Target, a DUF4440 domain-containing protein from Chloroflexota (possibly a single domain of it): MTDAVEEAIESYNRWLKGFNDRDRVAMVDELHFPHLRLSGTNQMQVWNTAEDINAAFDEQTCKLKKEGWVRTDSDFIEAIQSGPDKVHLTMIQSRIHRDGGEYNQFQTLWVFIRNGGRWGVKFRSSFLVNATENTNFSALNDTST

Starting minibinder, 63 residues: LPADVDEDGAAELFARLMRTGQIDEAIDLVLDMPPVYAKKHGLDPDKPLSTKQWQEMWKEYFQ

Computed backbone of the complex, before any changes:
Amino acid sequence: MTDAVEEAIESYNRWLKGFNDRDRVAMVDELHFPHLRLSGTNQMQVWNTAEDINAAFDEQTCKLKKEGWVRTDSDFIEAIQSGPDKVHLTMIQSRIHRDGGEYNQFQTLWVFIRNGGRWGVKFRSSFLVNATENTNFSALNDTST
Amino acid sequence: LPADVDEDGAAELFARLMRTGQIDEAIDLVLDMPPVYAKKHGLDPDKPLSTKQWQEMWKEYFQ
């Protein structure tokens, strides 16, 4: 039995750990390219290659640290559709401030595809109540991921 | 999907595909449009769009 949902969640958790550790390689290993993100302001961001992620990564880290960010948590991870090679996860991501409080929270859809024997995220779509206040540096550097 | 796609209908089709849960088809629609955009604007259709060009295409065809 493939646990496609379980494998997609494991891929997501590896990405999240990489994100929290600021481990760019670990994050990129969980993506498929071209990678697409429809932001909370309905702007489509596309990274053609891992190099596009690399170009913006340090600036994203700097922005997160200026916000007081210490980690991102996920809650309510749910597979809303799944098949052997495709899983749609929804979740709530919450950014945690160094003072211990959540300061930014958003709902998001993540589309995982198994391709070439590897699960990875192809597409993300964010639905944010307050998304516009967090898209402040460039289209490639939205930290609301 | 190319047979049903034109410049004037892409936004409506994308919205419909998203509403009906056909997310992969919606993604493919977006990824199929850069060569069309490139030809219309005198760009190399074999070269990936830059981030700015992606935003311009998105506004032109999907918003």

The site lay mainly on the target's β-strands. Binder Met18, on helix 1, and Ile23, Ile27, Val30 and Leu31, on helix 2, covered a largely nonpolar patch formed by target Leu36, His88 and Phe123, while binder Asp24 made a salt bridge with target Lys86. From helix 3, Trp54 rested on target Val46, and Trp58 on target Leu38 and Met44. Binder Trp58 and Gln63 hydrogen-bonded to the backbone of target Asn42, and the backbone of binder Leu49 bonded to target Asn48.

All structures and outcomes described here were predicted by computation, and none came from an assay. Each mutant was made from, and compared with, the best design up to that point, called the template.

The first mutant, I23V, scored about level with the starting design. Ile23, on binder helix 2, had lain against target His88 and Phe123. Valine, one carbon smaller but still β-branched and nonpolar, kept the contact with Phe123 and met target Leu109 in place of His88. The two ways of filling this spot appeared roughly equivalent, and the template kept its isoleucine.

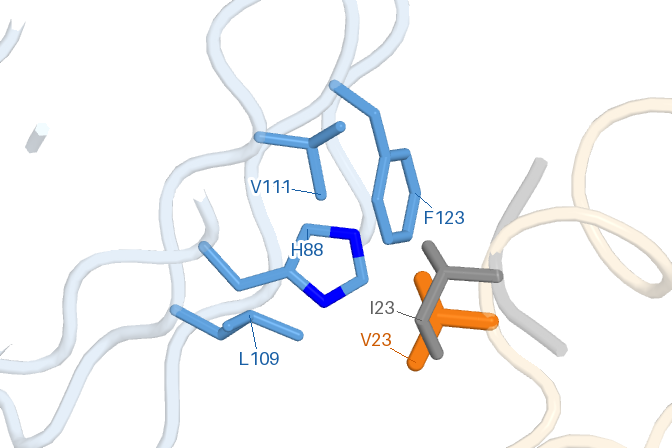
Binder substitution I23V, with the old side chain in gray, the new one in orange, and target His88, Leu109, Val111 and Phe123 in blue. Only one of the repeated predictions is pictured each time, with dashes for its possible hydrogen bonds; the text goes by what most predictions agree on, which may be fewer bonds.

L31G made the design far less likely to bind, by the model. Leu31 had extended from helix 2 onto target Leu36, whereas the mutant could not be placed reliably on the target. Glycine offers no side chain for packing and also favors helices less than leucine does, so either effect could have contributed.

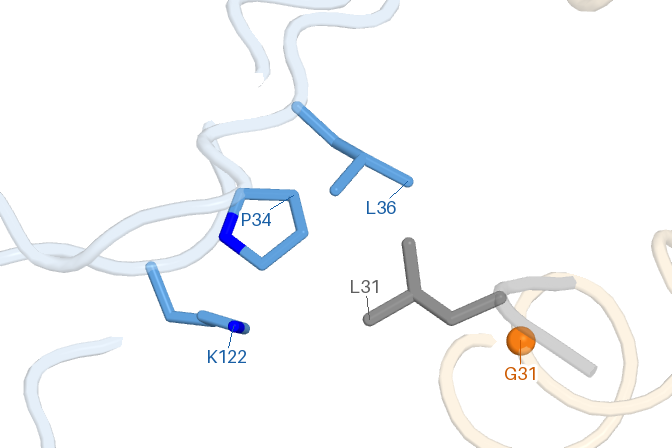
L31G on the binder, shown with target Pro34, Leu36 and Lys122.

With L31M, the modelled interface neither improved nor deteriorated appreciably. Methionine sat against target Leu36 just as leucine had. A flexible nonpolar side chain of similar size seemed able to do the same job, suggesting that hydrophobic bulk mattered more here than exact shape. Leu31 stayed in the template.

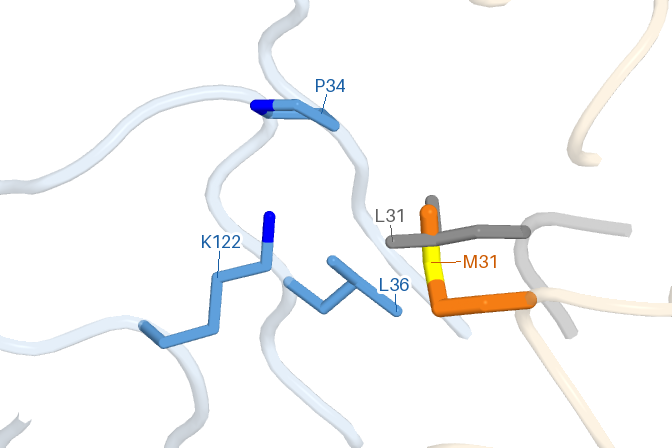
Target Pro34, Leu36 and Lys122 around binder substitution L31M.

The double mutant D24F/W54I underperformed the template in silico by a wide margin. Asp24, on helix 2, had paired with target Lys86, and Trp54, on helix 3, had covered target Val46. No dependable complex emerged for the mutant. Phenylalanine cannot form a salt bridge, and isoleucine lacks the broad face of an indole ring, but the cost could not be divided between the two substitutions.

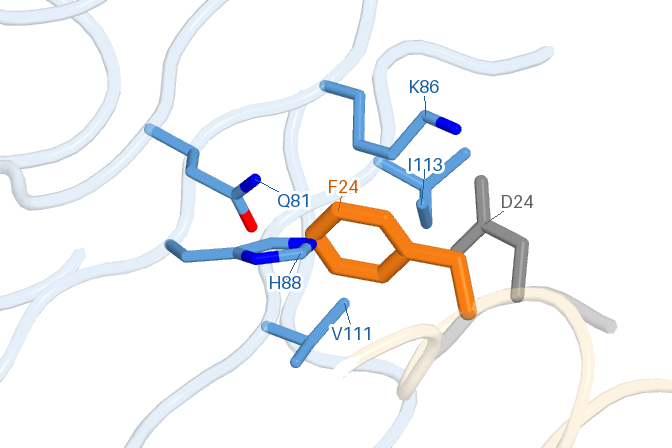
D24F, with the mutant laid onto the earlier design's pose, beside target Gln81, Lys86, His88, Val111 and Ile113.

F14R/I27L scored far below the template. Phe14, on helix 1, had only grazed target Met44, while Ile27, on helix 2, had pressed against target Leu36 and Phe123. The mutant's position on the target was uncertain. Arginine brought a charge to a nonpolar spot, and leucine, although as large as isoleucine, branches at a different carbon. Either change might have upset the packing.

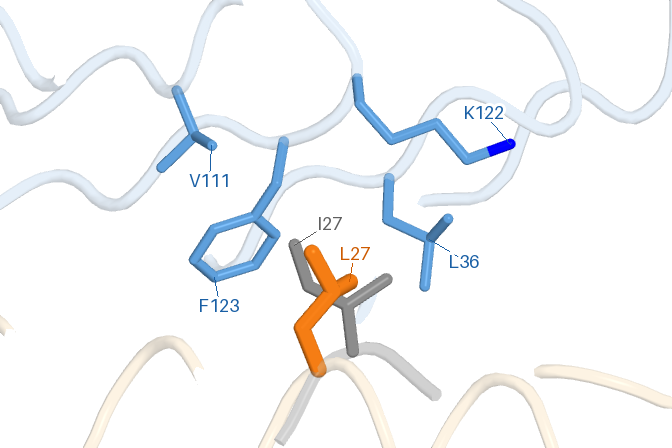
Binder substitution I27L next to target Leu36, Val111, Lys122 and Phe123.

On introducing I27E, the modelled interface deteriorated sharply. Isoleucine had spanned target Leu36 and Phe123, and with glutamate there the model found no convincing bound arrangement. Burying a carboxylate against these hydrophobic side chains would strip it of water with little in return, a probable cause of the decline. The target's nearby lysines evidently did not compensate.

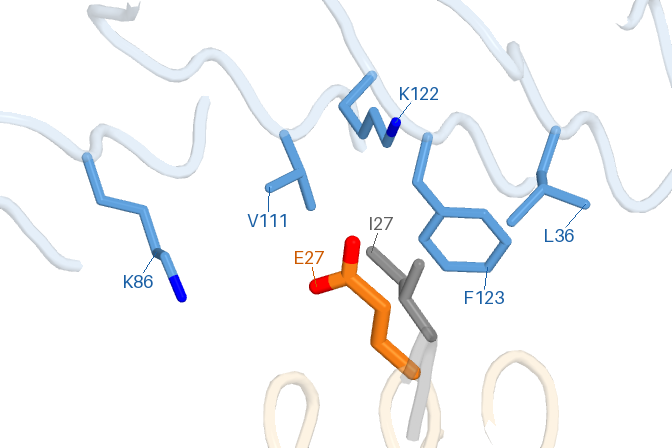
I27E on the binder, with target Leu36, Lys86, Val111, Lys122 and Phe123.

The I23D/T51V mutant was much less likely to bind, by the model. Binder Ile23 had contacted target His88 and Phe123, whereas Thr51, on helix 3, had merely brushed target Val46. The new contacts could not be assigned with confidence. A short, charged aspartate at a nonpolar packing position seemed the likelier cause, although neither substitution was tested alone.

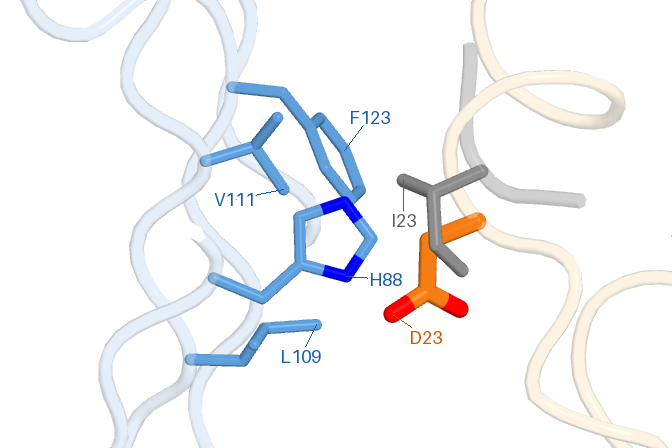
Target His88, Leu109, Val111 and Phe123 near binder substitution I23D.

F14K, made alone, underperformed heavily in silico. The phenylalanine had made only glancing contact with target Met44, yet the lysine mutant had no well-defined placement. So light a contact did not readily explain so large a loss. The ring may also have supported the binder's own helical packing, or a positive charge may have been poorly tolerated there, and both readings fit the earlier mutant carrying F14R.

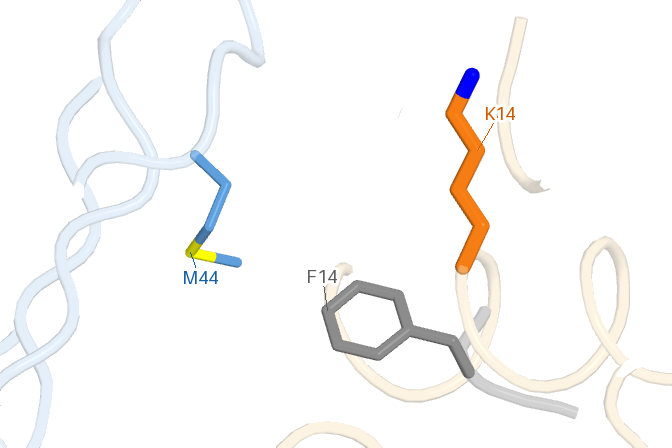
Binder substitution F14K beside target Met44.

M18L scored below the template. Met18 had reached from helix 1 to target Phe123, and the model could not settle on a complex for the leucine version. Since both residues are nonpolar, shape was the more plausible difference. The unbranched, sulfur-containing chain of methionine can mold itself to an aromatic ring in ways that the shorter, forked leucine cannot.

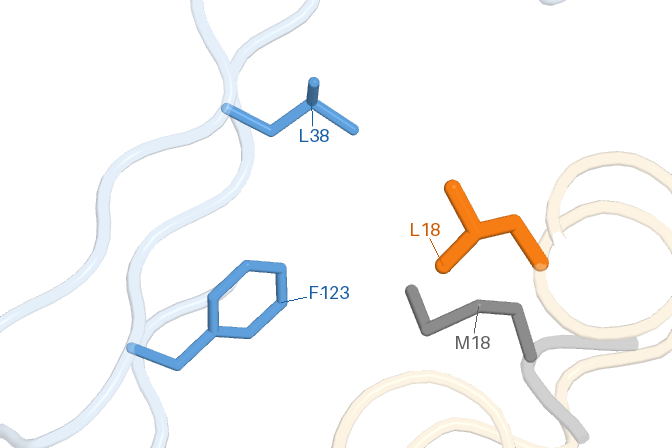
M18L on the binder, shown with target Leu38 and Phe123.

When I23T/V30N was tried, the modelled interface deteriorated severely. Both positions lay on helix 2, where Ile23 had met target His88 and Phe123 and Val30 had met target Leu36. The mutant yielded no trustworthy binding geometry. Threonine and asparagine put polar groups on a hydrophobic helix face, probably making it a poorer match for the target, but their separate effects remained unknown.

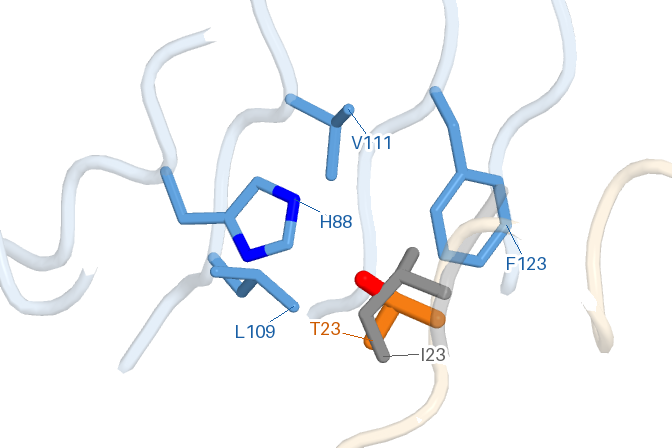
Binder substitution I23T among target His88, Leu109, Val111 and Phe123.

M18L/W54V left the design less likely to bind, by the model. Binder Met18 and Trp54 had rested on target Phe123 and Val46, respectively, and the mutant's own contacts were too uncertain to describe. The decline resembled that of M18L alone, so shrinking Trp54 added no obvious penalty. This was weak evidence of tolerance, however, because M18L by itself had already left the complex ill-defined.

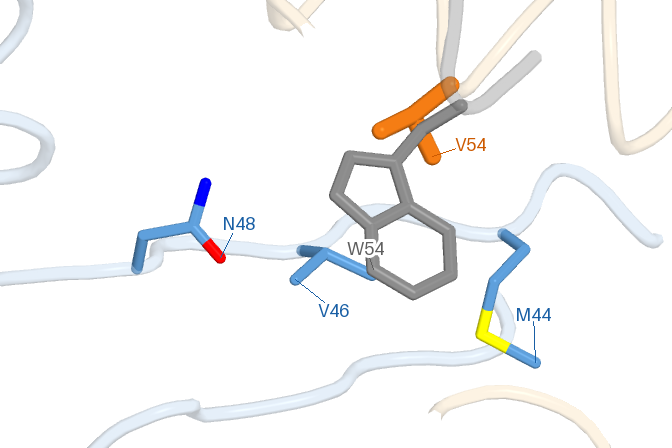
Target Met44, Val46 and Asn48 around binder substitution W54V.

M33F/K52D outperformed the starting design in silico by a large margin and became the new template. Neither position 33, on helix 2, nor position 52, on helix 3, touched the target consistently before or after, so direct contacts did not account for the gain. Phenylalanine might have firmed up the binder's fold, and aspartate might have suited the start of helix 3 or shifted the charge balance usefully. Neither was isolated, and both were carried forward.

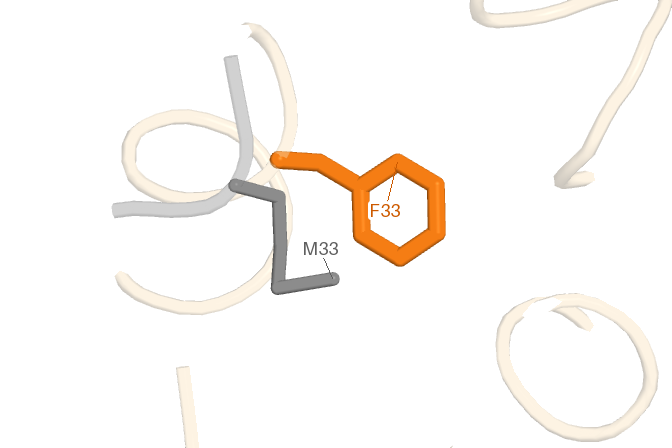
Binder substitution M33F, with no target residue close enough to be drawn.

L31Q/Q63M scored far below this new template. Binder Leu31 had lain against target Pro34 and Leu36, and glutamine kept only the latter while adding a hydrogen bond to target Lys122. At the binder's C-terminus, methionine gave up the bond from Gln63 to the backbone of target Asn42 and only skimmed that residue and target Gln43. Elsewhere, binder Thr51 gained a hydrogen bond to the backbone of target Val46, but binder Phe14 and Val30 lost their packing against target Met44 and Leu36, respectively, and binder Trp54 lost a hydrogen bond to target Asn48. The new polar contacts apparently could not offset these scattered losses, whichever substitution caused them.

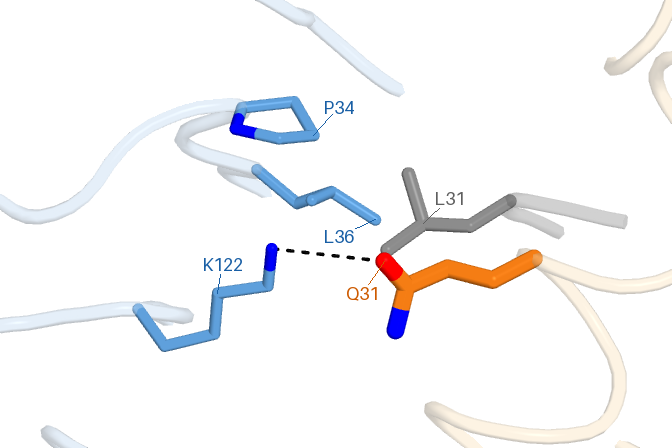
L31Q on the binder, next to target Pro34, Leu36 and Lys122.

With G9Q, the modelled interface deteriorated. Position 9, in the loop before helix 1, made no lasting target contact as either glycine or glutamine, but binder Phe14 lost its packing against target Met44. Glycine allows backbone angles and close approaches that are difficult for other residues, so replacing it may have nudged the adjoining helix.

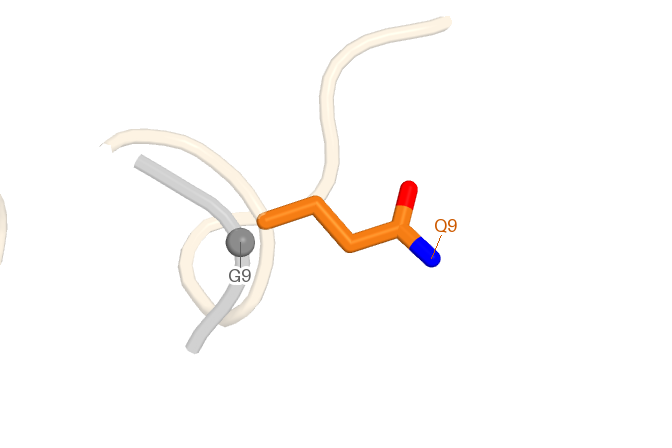
Binder substitution G9Q, with no target residue near enough to appear.

The L31P mutant was, by the model, far less likely to bind. Leucine had covered target Pro34 and Leu36, and the mutant could not be docked with any certainty. Proline lacks the backbone amide hydrogen used in a helix and has much less reach than leucine. Together with the earlier substitutions here, this suggested a need for a sizeable, nonpolar, helix-compatible residue.

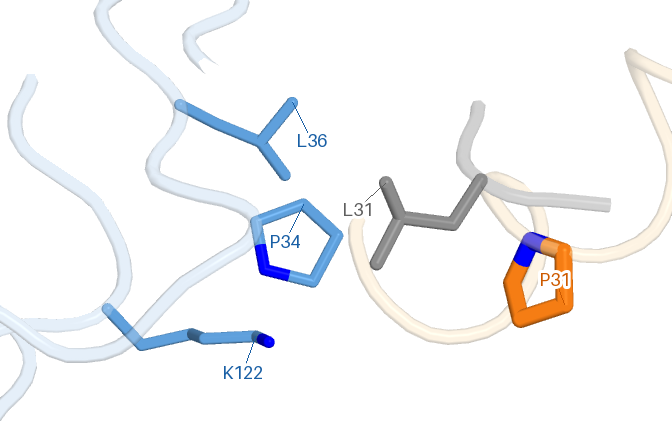
Target Pro34, Leu36 and Lys122 beside binder substitution L31P.

G9Q/K40R underperformed the template in silico. Neither loop position 9 nor position 40, on helix 2, engaged the target steadily in either design. Binder Gln55 gained a hydrogen bond to the backbone of target Met44, yet the outcome resembled that of G9Q alone. Loss of the glycine was therefore the simplest explanation, with the charge-preserving K40R providing no evident rescue.

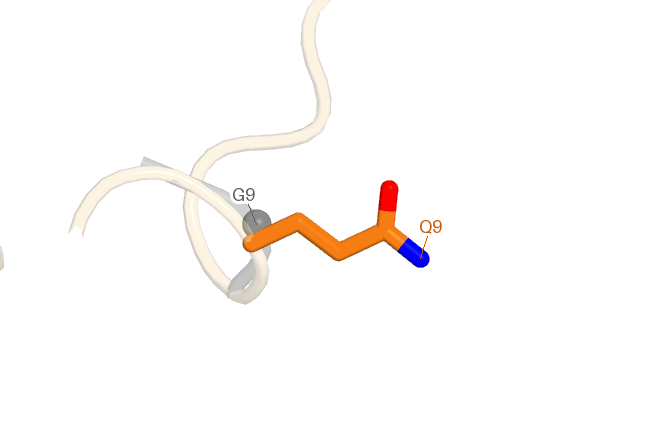
G9Q in the double mutant, with no target residue within drawing range.

P34G scored above the template and was carried forward alongside M33F/K52D. Binder position 34, on helix 2, had no persistent target contact as proline or as glycine. The gains appeared elsewhere, as binder Ile27 came to rest against target Lys122 and binder Pro48 against target Asn48. Removing a rigid proline may have relieved strain in the helix and let the binder settle more closely onto the target.

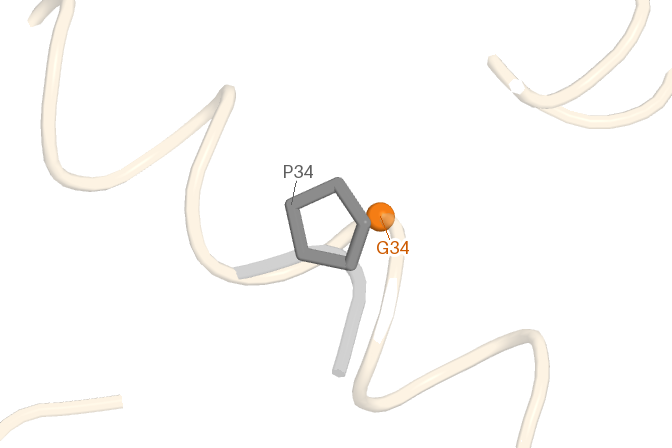
Binder substitution P34G, with no target residue close enough to show.

Under W58N, the modelled interface deteriorated greatly. Trp58, on helix 3, had spread across target Leu38, Gln43 and Met44 and hydrogen-bonded to the backbone of target Asn42. Asparagine retained only the Met44 contact, and binder Ile23 also lost touch with target Leu109. A small amide presumably could not replace an indole that supplied both a wide packing surface and a well-placed hydrogen-bond donor. The template kept Trp58.

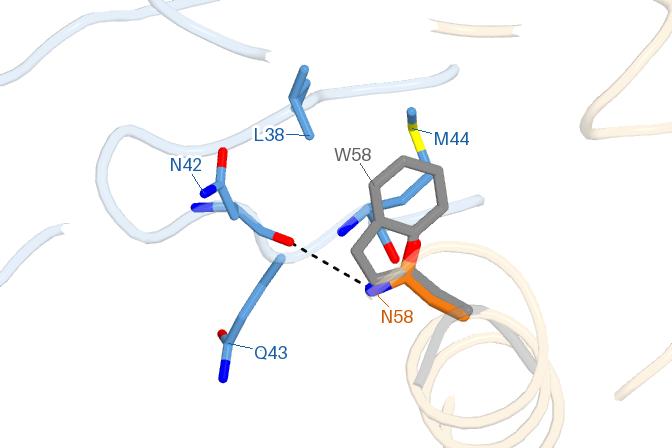
W58N on the binder, with target Leu38, Asn42, Gln43 and Met44.

The best design overall was M33F/P34G/K52D, which scored far above the starting design and had a confidently predicted interface: LPADVDEDGAAELFARLMRTGQIDEAIDLVLDFGPVYAKKHGLDPDKPLSTDQWQEMWKEYFQ

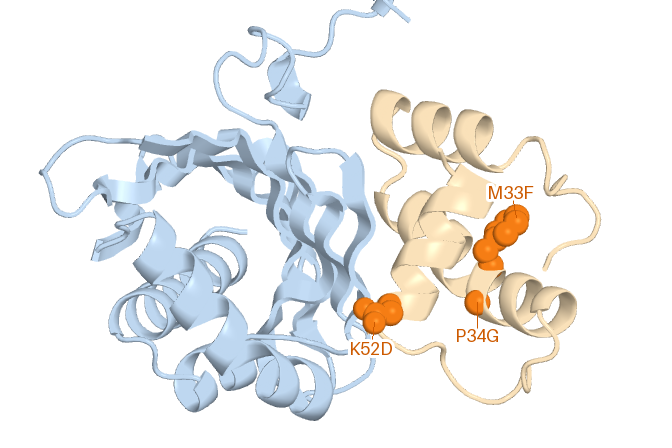
The whole final complex, with the target in pale blue, the binder in pale orange, and the M33F/P34G/K52D substitutions as orange spheres.

Taken together, the predictions favored a binder that laid a hydrophobic face across the target's strands. On helix 2, that meant isoleucine or valine at position 23 near target Phe123, Ile27 over target Leu36 and Phe123, Val30 on target Leu36 and Met44, and leucine or methionine at position 31 against target Leu36. Helix 1 contributed the ring of Phe14, finally seated on target Leu38 and Met44, and the flexible Met18, preferred to leucine against target Phe123. On helix 3, the model strongly preferred tryptophan to asparagine at position 58, where it combined broad packing with a bond to the target backbone.

Around this core, the best design kept binder Asp24 paired with target Lys86, binder Trp54 on target Val46 and bonded to target Asn48, and binder Gln63 bonded to target Asn42. These three, like Val30, were changed only in double mutants, so their individual worth remained uncertain. The backbone bond from binder Leu49 to target Asn48 and the contact of binder Arg19 with target Thr145 went untested.

The predictions disfavored charged or polar residues on the hydrophobic face, glycine or proline at binder position 31, and glutamine in place of binder Gly9, and a new hydrogen bond was no guarantee of improvement. They favored preserving the contact residues while adjusting positions off the interface, where Phe33 with Asp52, and then Gly34, probably helped the binder present the surface it already had.